# Binder substitutions against a NUDIX domain-containing protein

The target is a NUDIX domain-containing protein from a Patescibacteria bacterium, and the binder is a 72-residue minibinder.

Target sequence: MRYRISCGVIPVHRDKNNTFRFLLVQGHGDFWGFPKGHKKKHETHQQTAERELLEETGISCDRYLKNTFFTERYRIHKKKGTDIIKKVLYLVGCTSDTQVTLQTTELKSYGWFTLTEARKKLIENRADMLQEVAHILKEDS

Starting binder sequence: MRLIIAVSDKYPDSSWMRVKDASDVDVLKDAADALDWTAEKLPDGSALLTNSKGQKVVVPFEDGRYVFELPQ

Modelled complex:
Amino acid sequence: MRYRISCGVIPVHRDKNNTFRFLLVQGHGDFWGFPKGHKKKHETHQQTAERELLEETGISCDRYLKNTFFTERYRIHKKKGTDIIKKVLYLVGCTSDTQVTLQTTELKSYGWFTLTEARKKLIENRADMLQEVAHILKEDS
Amino acid sequence: MRLIIAVSDKYPDSSWMRVKDASDVDVLKDAADALDWTAEKLPDGSALLTNSKGQKVVVPFEDGRYVFELPQ
Repeated sequence: MRYRISCGVIPVHRDKNNTFRFLLVQGHGDFWGFPKGHKKKHETHQQTAERELLEETGISCDRYLKNTFFTERYRIHKKKGTDIIKKVLYLVGCTSDTQVTLQTTELKSYGWFTLTEARKKLIENRADMLQEVAHILKEDS
Repeated sequence: MRLIIAVSDKYPDSSWMRVKDASDVDVLKDAADALDWTAEKLPDGSALLTNSKGQKVVVPFEDGRYVFELPQ
């Protein structure tokens, strides 16, 4: 069993109607998720998350939620070799800049979705995780 | 530091956690500690948490969630 650590950001934007919108990206495997990439050993988790967000989407967040972050764990089945257990750490980042420049070698699509829209695109675990993110954001407002 | 944990019913080895009350100055350590724990459901509905040191903790499902206080 092999383990890989990735770090990413759940990017949040409050639109002009005070509605939260979340940046989702779609990889070439058709699953929707958040921008992330492999941790480099000389970076902190936050440094990796911010670098991968910038590389994959052109986005830099203005601030990050303090004292809280999220992790997810899932198995990647390999046709050859050993399966991989992926562990991902997400920071929750707030941004006023919504202009995305996709890294098309990694990603095929993106969108800024409301919670309801995002939950329809995400697998159950990610949708449930995003619901908790939205709960935290409403307590801050 | 506390973990709020969700474990998938559908997919083996799938879970997510919210880490609460993490230290701003120790995010690197808090991240490593949180990532070291894994969770699985037991037949009675509780969760078994395991870490790389072989420590095991059983956490009951209460008030719609699993909550685990990490040792210091």

Structures and outcomes alike were computed, not measured: each reported effect rests on how a structure prediction model judged the interface.

## K20T

Introduced into this binder, K20T was predicted to be a neutral change for binding. Position 20 lies on the binder's second strand, where the lysine made only slight contact with target residues N67 and T68. The threonine that replaced it touched the same two residues just as lightly. Elsewhere, binder R18 lost its hydrogen bond to target T68. A long charged side chain with so little to hold was probably contributing little, which would explain why a short polar one could stand in for it. The starting design remained the current lead, with K20 in place.

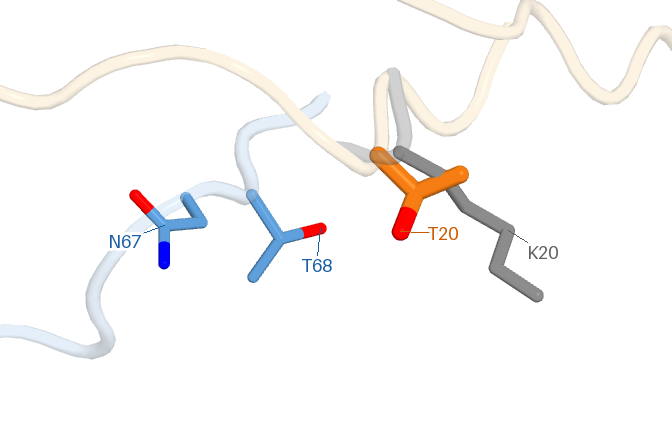
K20T on the binder, with the old side chain in gray, the new one in orange, and target residues N67 and T68 in blue. Here and below, any dashes link polar atoms that lie close in one sampled model; a bond that most other predictions lack is treated as absent in the text.

## D24L

With D24L, the binder was predicted to hold the target less firmly. D24 sits in the loop after the second strand, and its side chain hydrogen-bonded to target N67. The leucine made no steady contact with the target, and the hydrogen bond from the backbone of binder A22 to N67 disappeared as well. Leucine is greasy and cannot form side-chain hydrogen bonds, so it was probably a poor match for the polar asparagine. The variant was set aside and the lead was unchanged.

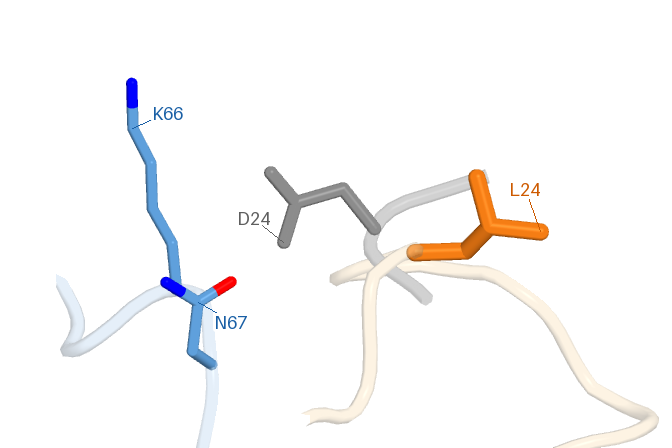
D24L on the binder, with target residues K66 and N67.

## K10S/S15L/M17Y

The binder bearing K10S/S15L/M17Y was predicted to engage the target far less tightly than the current lead did. In the lead, K10 was a loop residue in slight contact with target E124. S15 and M17, on the second strand, paired backbone to backbone with target R73 and T71. The variant could not be placed on the target with confidence, so its new contacts cannot be read. Two bulky side chains entered a strand that pairs directly with the target, and crowding there is one possible cause. The three substitutions were never separated, so the loss cannot be assigned to any one of them. The starting design stayed in the lead.

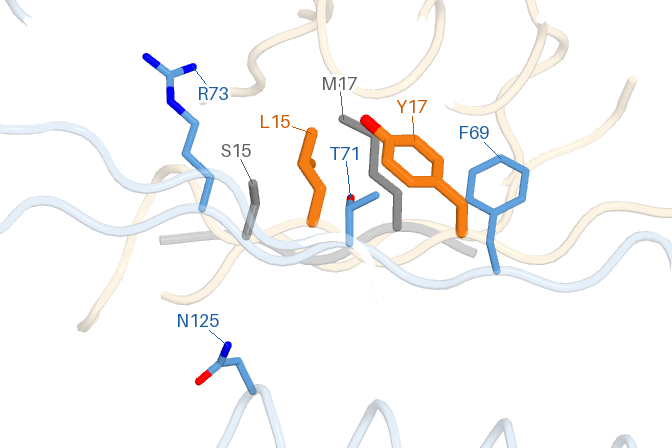
M17Y and S15L on the binder, with target residues F69, T71, R73 and N125.

## R18G

Introduced into this binder, R18G was predicted to be a large setback for binding. R18, on the second strand, was among the busiest residues of the interface. It formed a salt bridge with target E132, hydrogen-bonded to T68, and lay against F70, E132 and I136. Glycine kept only faint contact with F69 and F70. Binder I4 moved against E132 and K20 against I136, but V19 lost its backbone hydrogen bond to T68 and A22 its contact with F69. The likeliest reason for the drop is that glycine has neither the charge to answer E132 nor a side chain to cover its neighbors. R18 was retained.

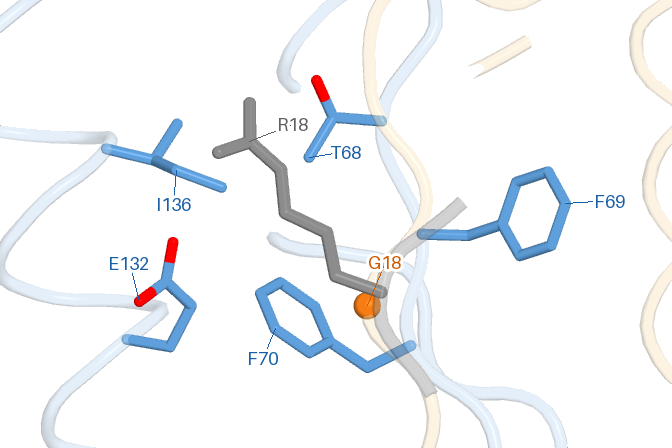
R18G on the binder, with target residues T68, F69, F70, E132 and I136.

## V19D

With V19D, the binder was predicted to hold the target much less firmly. V19 follows R18 on the second strand. Its side chain rested on target F69, while its backbone hydrogen-bonded to F69 and T68. With aspartate there, the binder had no reliable placement on the target, so no replacement contacts can be described. A negatively charged side chain is poorly suited to a spot beside a phenylalanine, which probably accounts for the loss. The lead kept its valine.

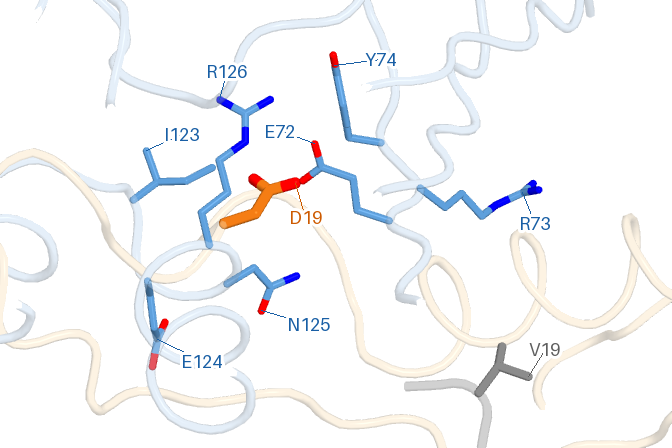
V19D, with the variant laid onto the earlier design's pose, and target residues E72, R73, Y74, I123, E124, N125 and R126.

## L28T

The binder bearing L28T was predicted to engage the target more tightly than the current lead did. Position 28 is in the loop leading into the binder's first helix, at the margin of the interface. The leucine only grazed target H45, and the threonine touched T44 and H45 just as lightly. These contacts do not explain the gain. It may be that a small polar side chain simply suits this polar edge better than an exposed greasy one. L28T was carried forward, making the starting design plus L28T the current lead.

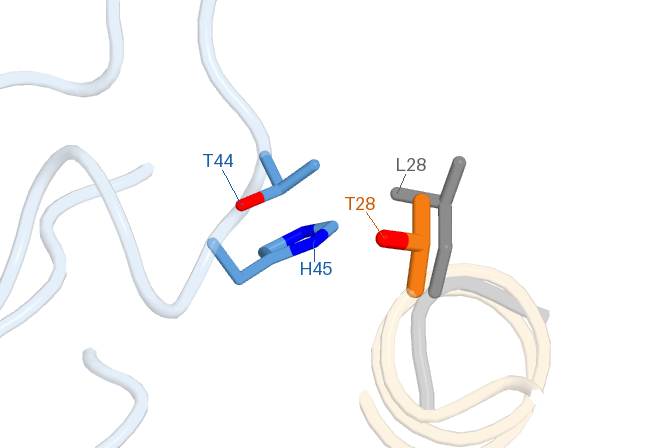
L28T on the binder, with target residues T44 and H45.

## S15R/D24G/A31N

Introduced into this binder, S15R/D24G/A31N was predicted to be a large setback for binding. In the current lead, S15 paired through its backbone with target R73. D24 lay against K66 and hydrogen-bonded to N67, reaching both its side chain and its backbone. A31, on the first helix, rested on H45. The variant gave no trustworthy placement, so none of the new contacts can be judged. S15R put a positive charge close to target R73, and repulsion between the two may have contributed. This variant alone cannot show which substitution did the damage. The lead still differed from the start only by L28T.

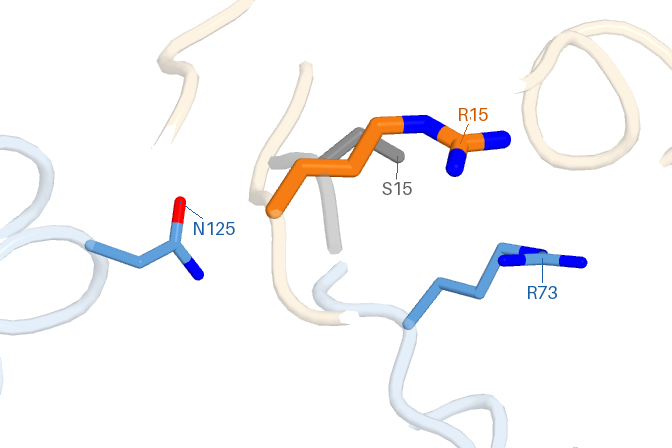
S15R on the binder, with target residues R73 and N125.

## D24G

With D24G, the binder was predicted to hold the target much less firmly. Here the loop substitution was made alone. The aspartate's contact with target K66 and its hydrogen bonds to N67 were all lost, and glycine made no steady contact in their place. The whole binder also shifted on the target. R18 lost its hydrogen bond to T68 and its contacts with E132 and I136, while binder D9 came close to E124, a residue of like charge. Losing the aspartate's polar, negatively charged side chain is the probable trigger. The single substitution was enough for a large predicted loss, though the parts played by S15R and A31N in the preceding variant remain open. D24 stayed.

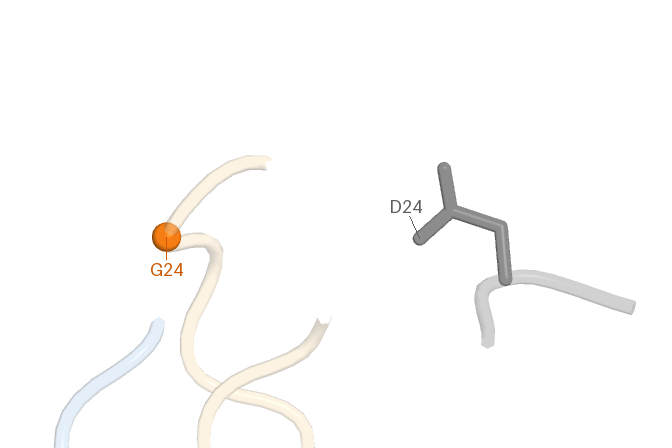
D24G, with the old binder laid onto the new pose and no target residue close enough to be drawn.

## A32E

The binder bearing A32E was predicted to engage the target about as tightly as the current lead did. A32 is on the first helix and made only slight contact with target H45. Glutamate, though larger and negatively charged, touched H45 no more than alanine had. With so little contact before or after, the position probably has little influence on the interface. The substitution was not carried forward.

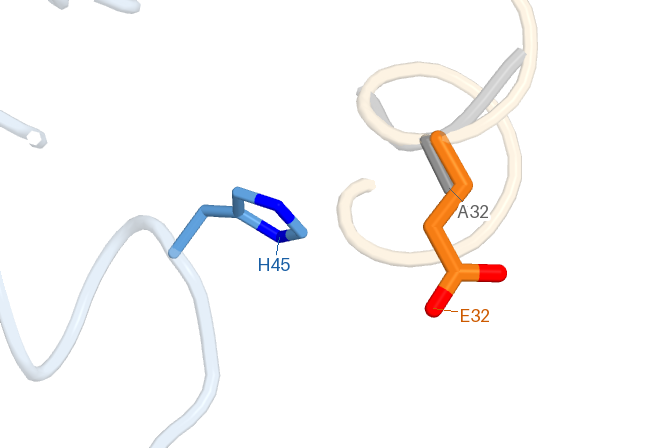
A32E on the binder, with target residue H45.

## L35A

Introduced into this binder, L35A was predicted to be a setback for binding. L35, on the first helix, lay against target T71 and L89, and its backbone hydrogen-bonded to K87. Alanine kept only a light touch on K87. Binder V27 gained contact with F69, but A34 lost its own contact with that residue. The shorter side chain probably left the greasy surface around L89 poorly covered. The lead retained L35.

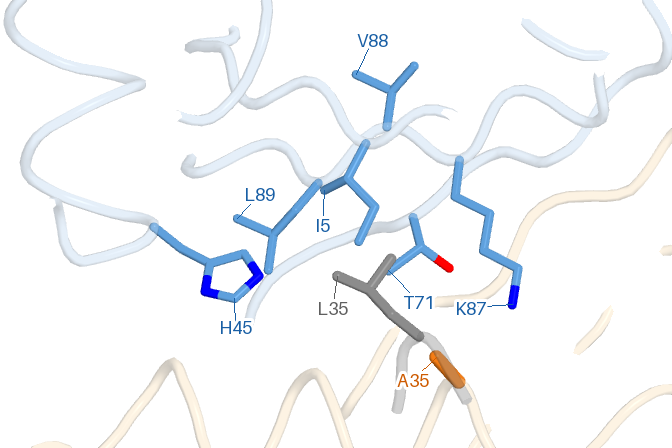
L35A on the binder, with target residues I5, H45, T71, K87, V88 and L89.

## S14R/K20T/A22R

With S14R/K20T/A22R, the binder was predicted to hold the target more firmly. S14, in the loop before the second strand, had only brushed target R73, Y74 and N125. The arginine formed a salt bridge with E72 and lay against Y74, I123 and N125, although it also sat near R126, a like charge. T20 now hydrogen-bonded to the backbone of N67 and rested on T68. R22 was a poorer contact than A22 had been, giving up backbone hydrogen bonds to N67 and contact with F69, while V27 gained contact with F69. The opposite charges of R14 and E72 offer a plausible reason for the gain, but neither S14R nor A22R was tried alone. K20T had been neutral by itself in the starting design. All three substitutions joined L28T in the new lead.

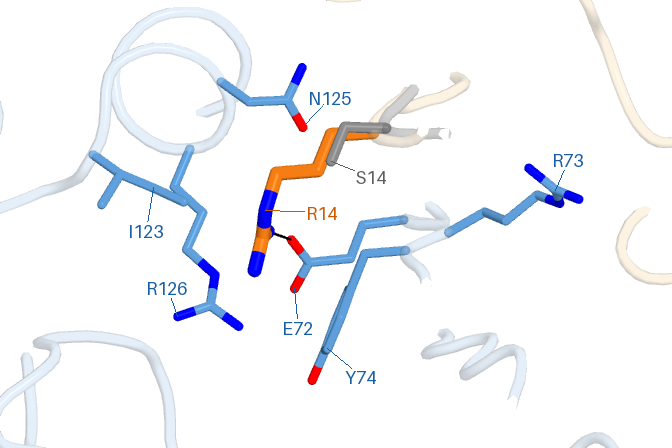
S14R on the binder, with target residues E72, R73, Y74, I123, N125 and R126.

## M17N/R18F/S23N

The binder bearing M17N/R18F/S23N was predicted to engage the target far less tightly than the current lead did. N17 kept the backbone pairing with target T71 and added another backbone hydrogen bond to it. N23, in the loop after the second strand, gained a backbone hydrogen bond to N67. F18 still lay against F70 and E132, but the arginine's salt bridge with E132, its hydrogen bond to T68 and its contact with I136 were gone. Binder R14 also lost its salt bridge with E72. Phenylalanine can supply bulk but not charge, which probably matters beside E132. That fits the loss seen with R18G, although the three substitutions were not separated here. The lead did not change.

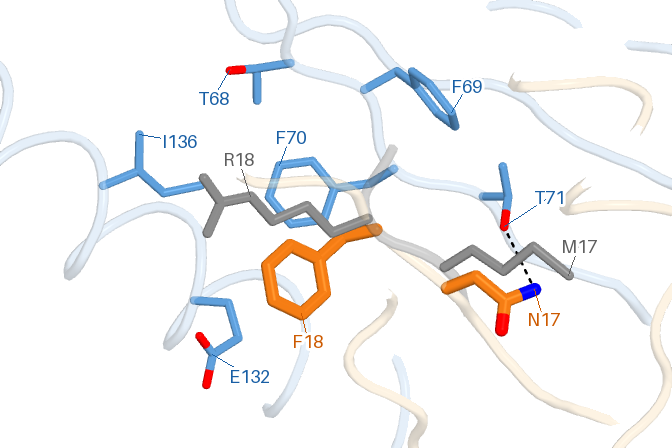
R18F and M17N on the binder, with target residues T68, F69, F70, T71, E132 and I136.

## R65I

Introduced into this binder, R65I was predicted to be a large setback for binding. R65 is in a loop near the binder's C-terminal end, and in the current lead it formed a salt bridge with target E132. Isoleucine made no steady contact. Binder R22 picked up contacts with K66, N67 and F69, while T20 lost its hydrogen bond to the backbone of N67. An uncharged side chain cannot pair with the glutamate, and this is the likely source of the loss. R65 was kept.

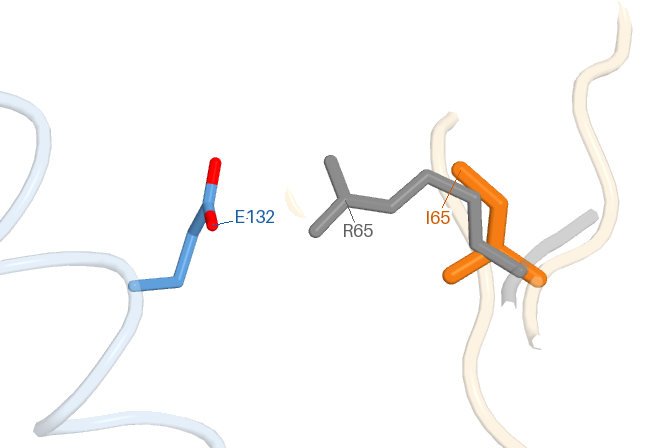
R65I on the binder, with target residue E132.

## K10N/D21N/V27Y

With K10N/D21N/V27Y, the binder was predicted to hold the target less firmly. N10 touched target E124 as lightly as K10 had. N21 kept its backbone pairing with N67 and lay against it, but lost a second backbone hydrogen bond. V27, in the loop before the first helix, had paired through its backbone with K66 and rested on N67, T68 and F69. Y27 instead hydrogen-bonded through its side chain to the backbones of L65, K66 and N67. Farther away, the R14 salt bridge with E72 and the hydrogen bonds made by R18 and T20 were lost. The larger tyrosine may have disturbed its surroundings, but the substitutions were tested only together. The lead stood.

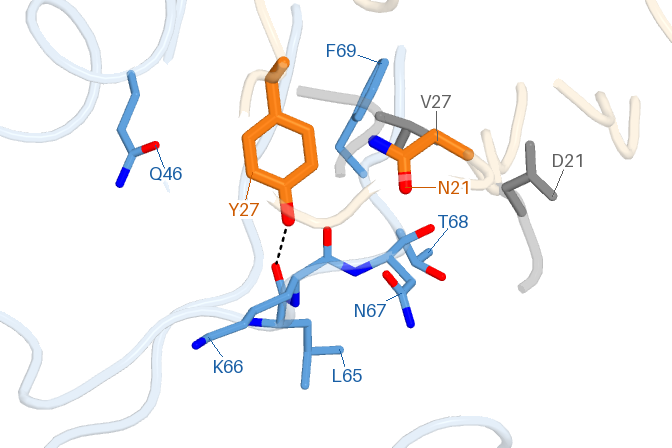
V27Y and D21N, with the old binder laid onto the new pose, and target residues Q46, L65, K66, N67, T68 and F69.

## D26A

The binder bearing D26A was predicted to engage the target far less tightly than the current lead did. D26, in the same loop as D24, lay against target K66. Alanine made no steady contact. Aspartate and lysine carry opposite charges, so their attraction was probably useful even though no salt bridge was modelled between them. One lost contact seems small beside so large a predicted drop, and the contacts do not account for the rest. D26 remained in the lead.

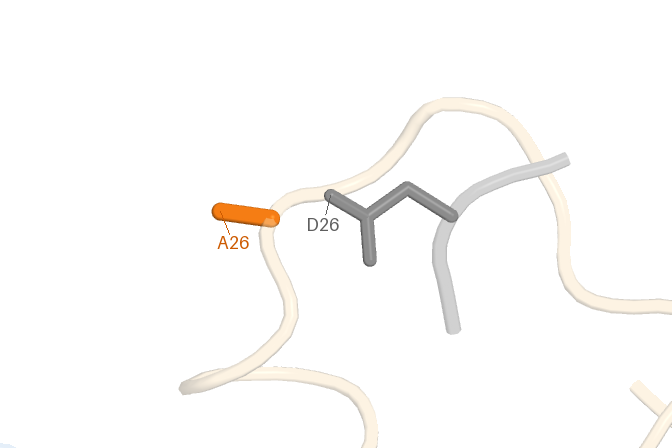
D26A, with the old binder laid onto the new pose and no target residue close enough to be drawn.

## V19A/A34L/R65N

Introduced into this binder, V19A/A34L/R65N was predicted to be a large setback for binding. A19 lost the valine's contact with target F69 and its backbone hydrogen bonds to T68 and F69. L34, on the first helix, kept contact with F69 and added T71. N65 lost the salt bridge with E132. Asparagine is polar but uncharged, so it probably could not replace arginine there, in keeping with the loss seen with R65I. How the damage divided among the three substitutions is unknown. None was carried forward.

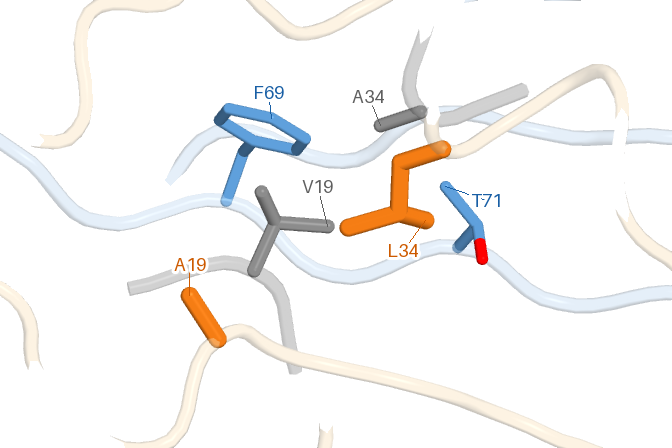
V19A and A34L on the binder, with target residues F69 and T71.

## R14W/T20Y/A31H

With R14W/T20Y/A31H, the binder was predicted to hold the target much less firmly. In the lead, R14 held target E72 through a salt bridge, T20 hydrogen-bonded to the backbone of N67, and A31 rested on H45. The variant could not be positioned with confidence, so the fate of those contacts is uncertain. Tryptophan lacks the positive charge that paired with E72, which may be part of the reason, but three larger side chains arrived together. The lead was left as it stood.

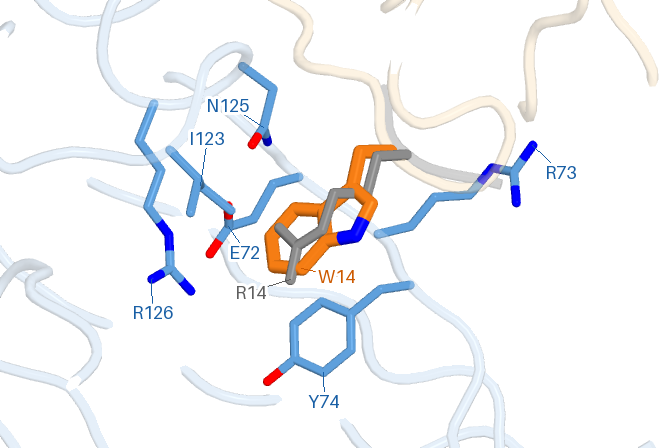
R14W on the binder, with target residues E72, R73, Y74, I123, N125 and R126.

## Final design

The overall best was the starting design with S14R, K20T, A22R and L28T, predicted to bind far better than the start.

Final binder sequence: MRLIIAVSDKYPDRSWMRVTDRSDVDVTKDAADALDWTAEKLPDGSALLTNSKGQKVVVPFEDGRYVFELPQ

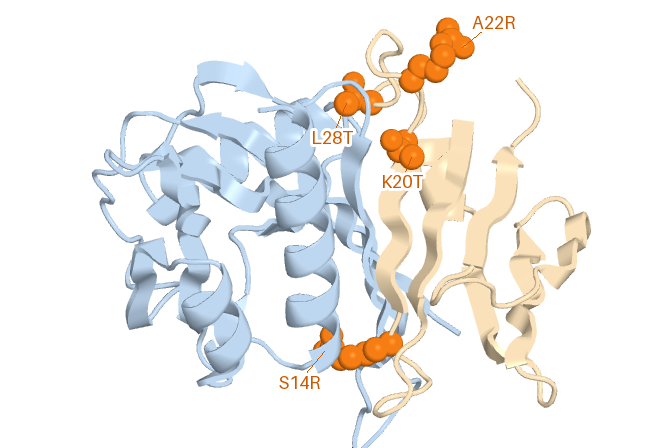
The whole final complex, with the target in pale blue, the binder in pale orange, and the side chains that differ from the start as orange spheres.

## What this target wants from a binder

The predictions favor a binder whose second strand, residues 15 to 21, pairs along target residues 67 to 73. Within it, position 18 calls for an arginine that can answer E132 while covering F70 and I136; glycine fared badly alone, and phenylalanine did so in company. Position 19 favors valine against F69. Aspartate there was a large predicted setback, and alanine appeared in a failing combination. W16 covers F70, M129 and their neighbors in the final model, but it was never varied.

Positive charge is also favored at position 65, opposite E132, and probably at position 14, opposite E72, though S14R was tested only with other changes. Position 35 wants a leucine large enough to cover T71 and L89.

In the loop near K66 and N67, the predictions favor aspartate at positions 24 and 26. D24 makes no notable contact in the final model, however, so its lesson comes from the earlier leads. The edges are more forgiving: threonine served well at position 28, and position 32 tolerated glutamate.

What to avoid, then, is removing arginines that face the target's glutamates, putting negative charge beside F69, or trimming the side chains that cover its greasy patches. Bulky changes to the pairing strand also look risky, although they were tried only in combination.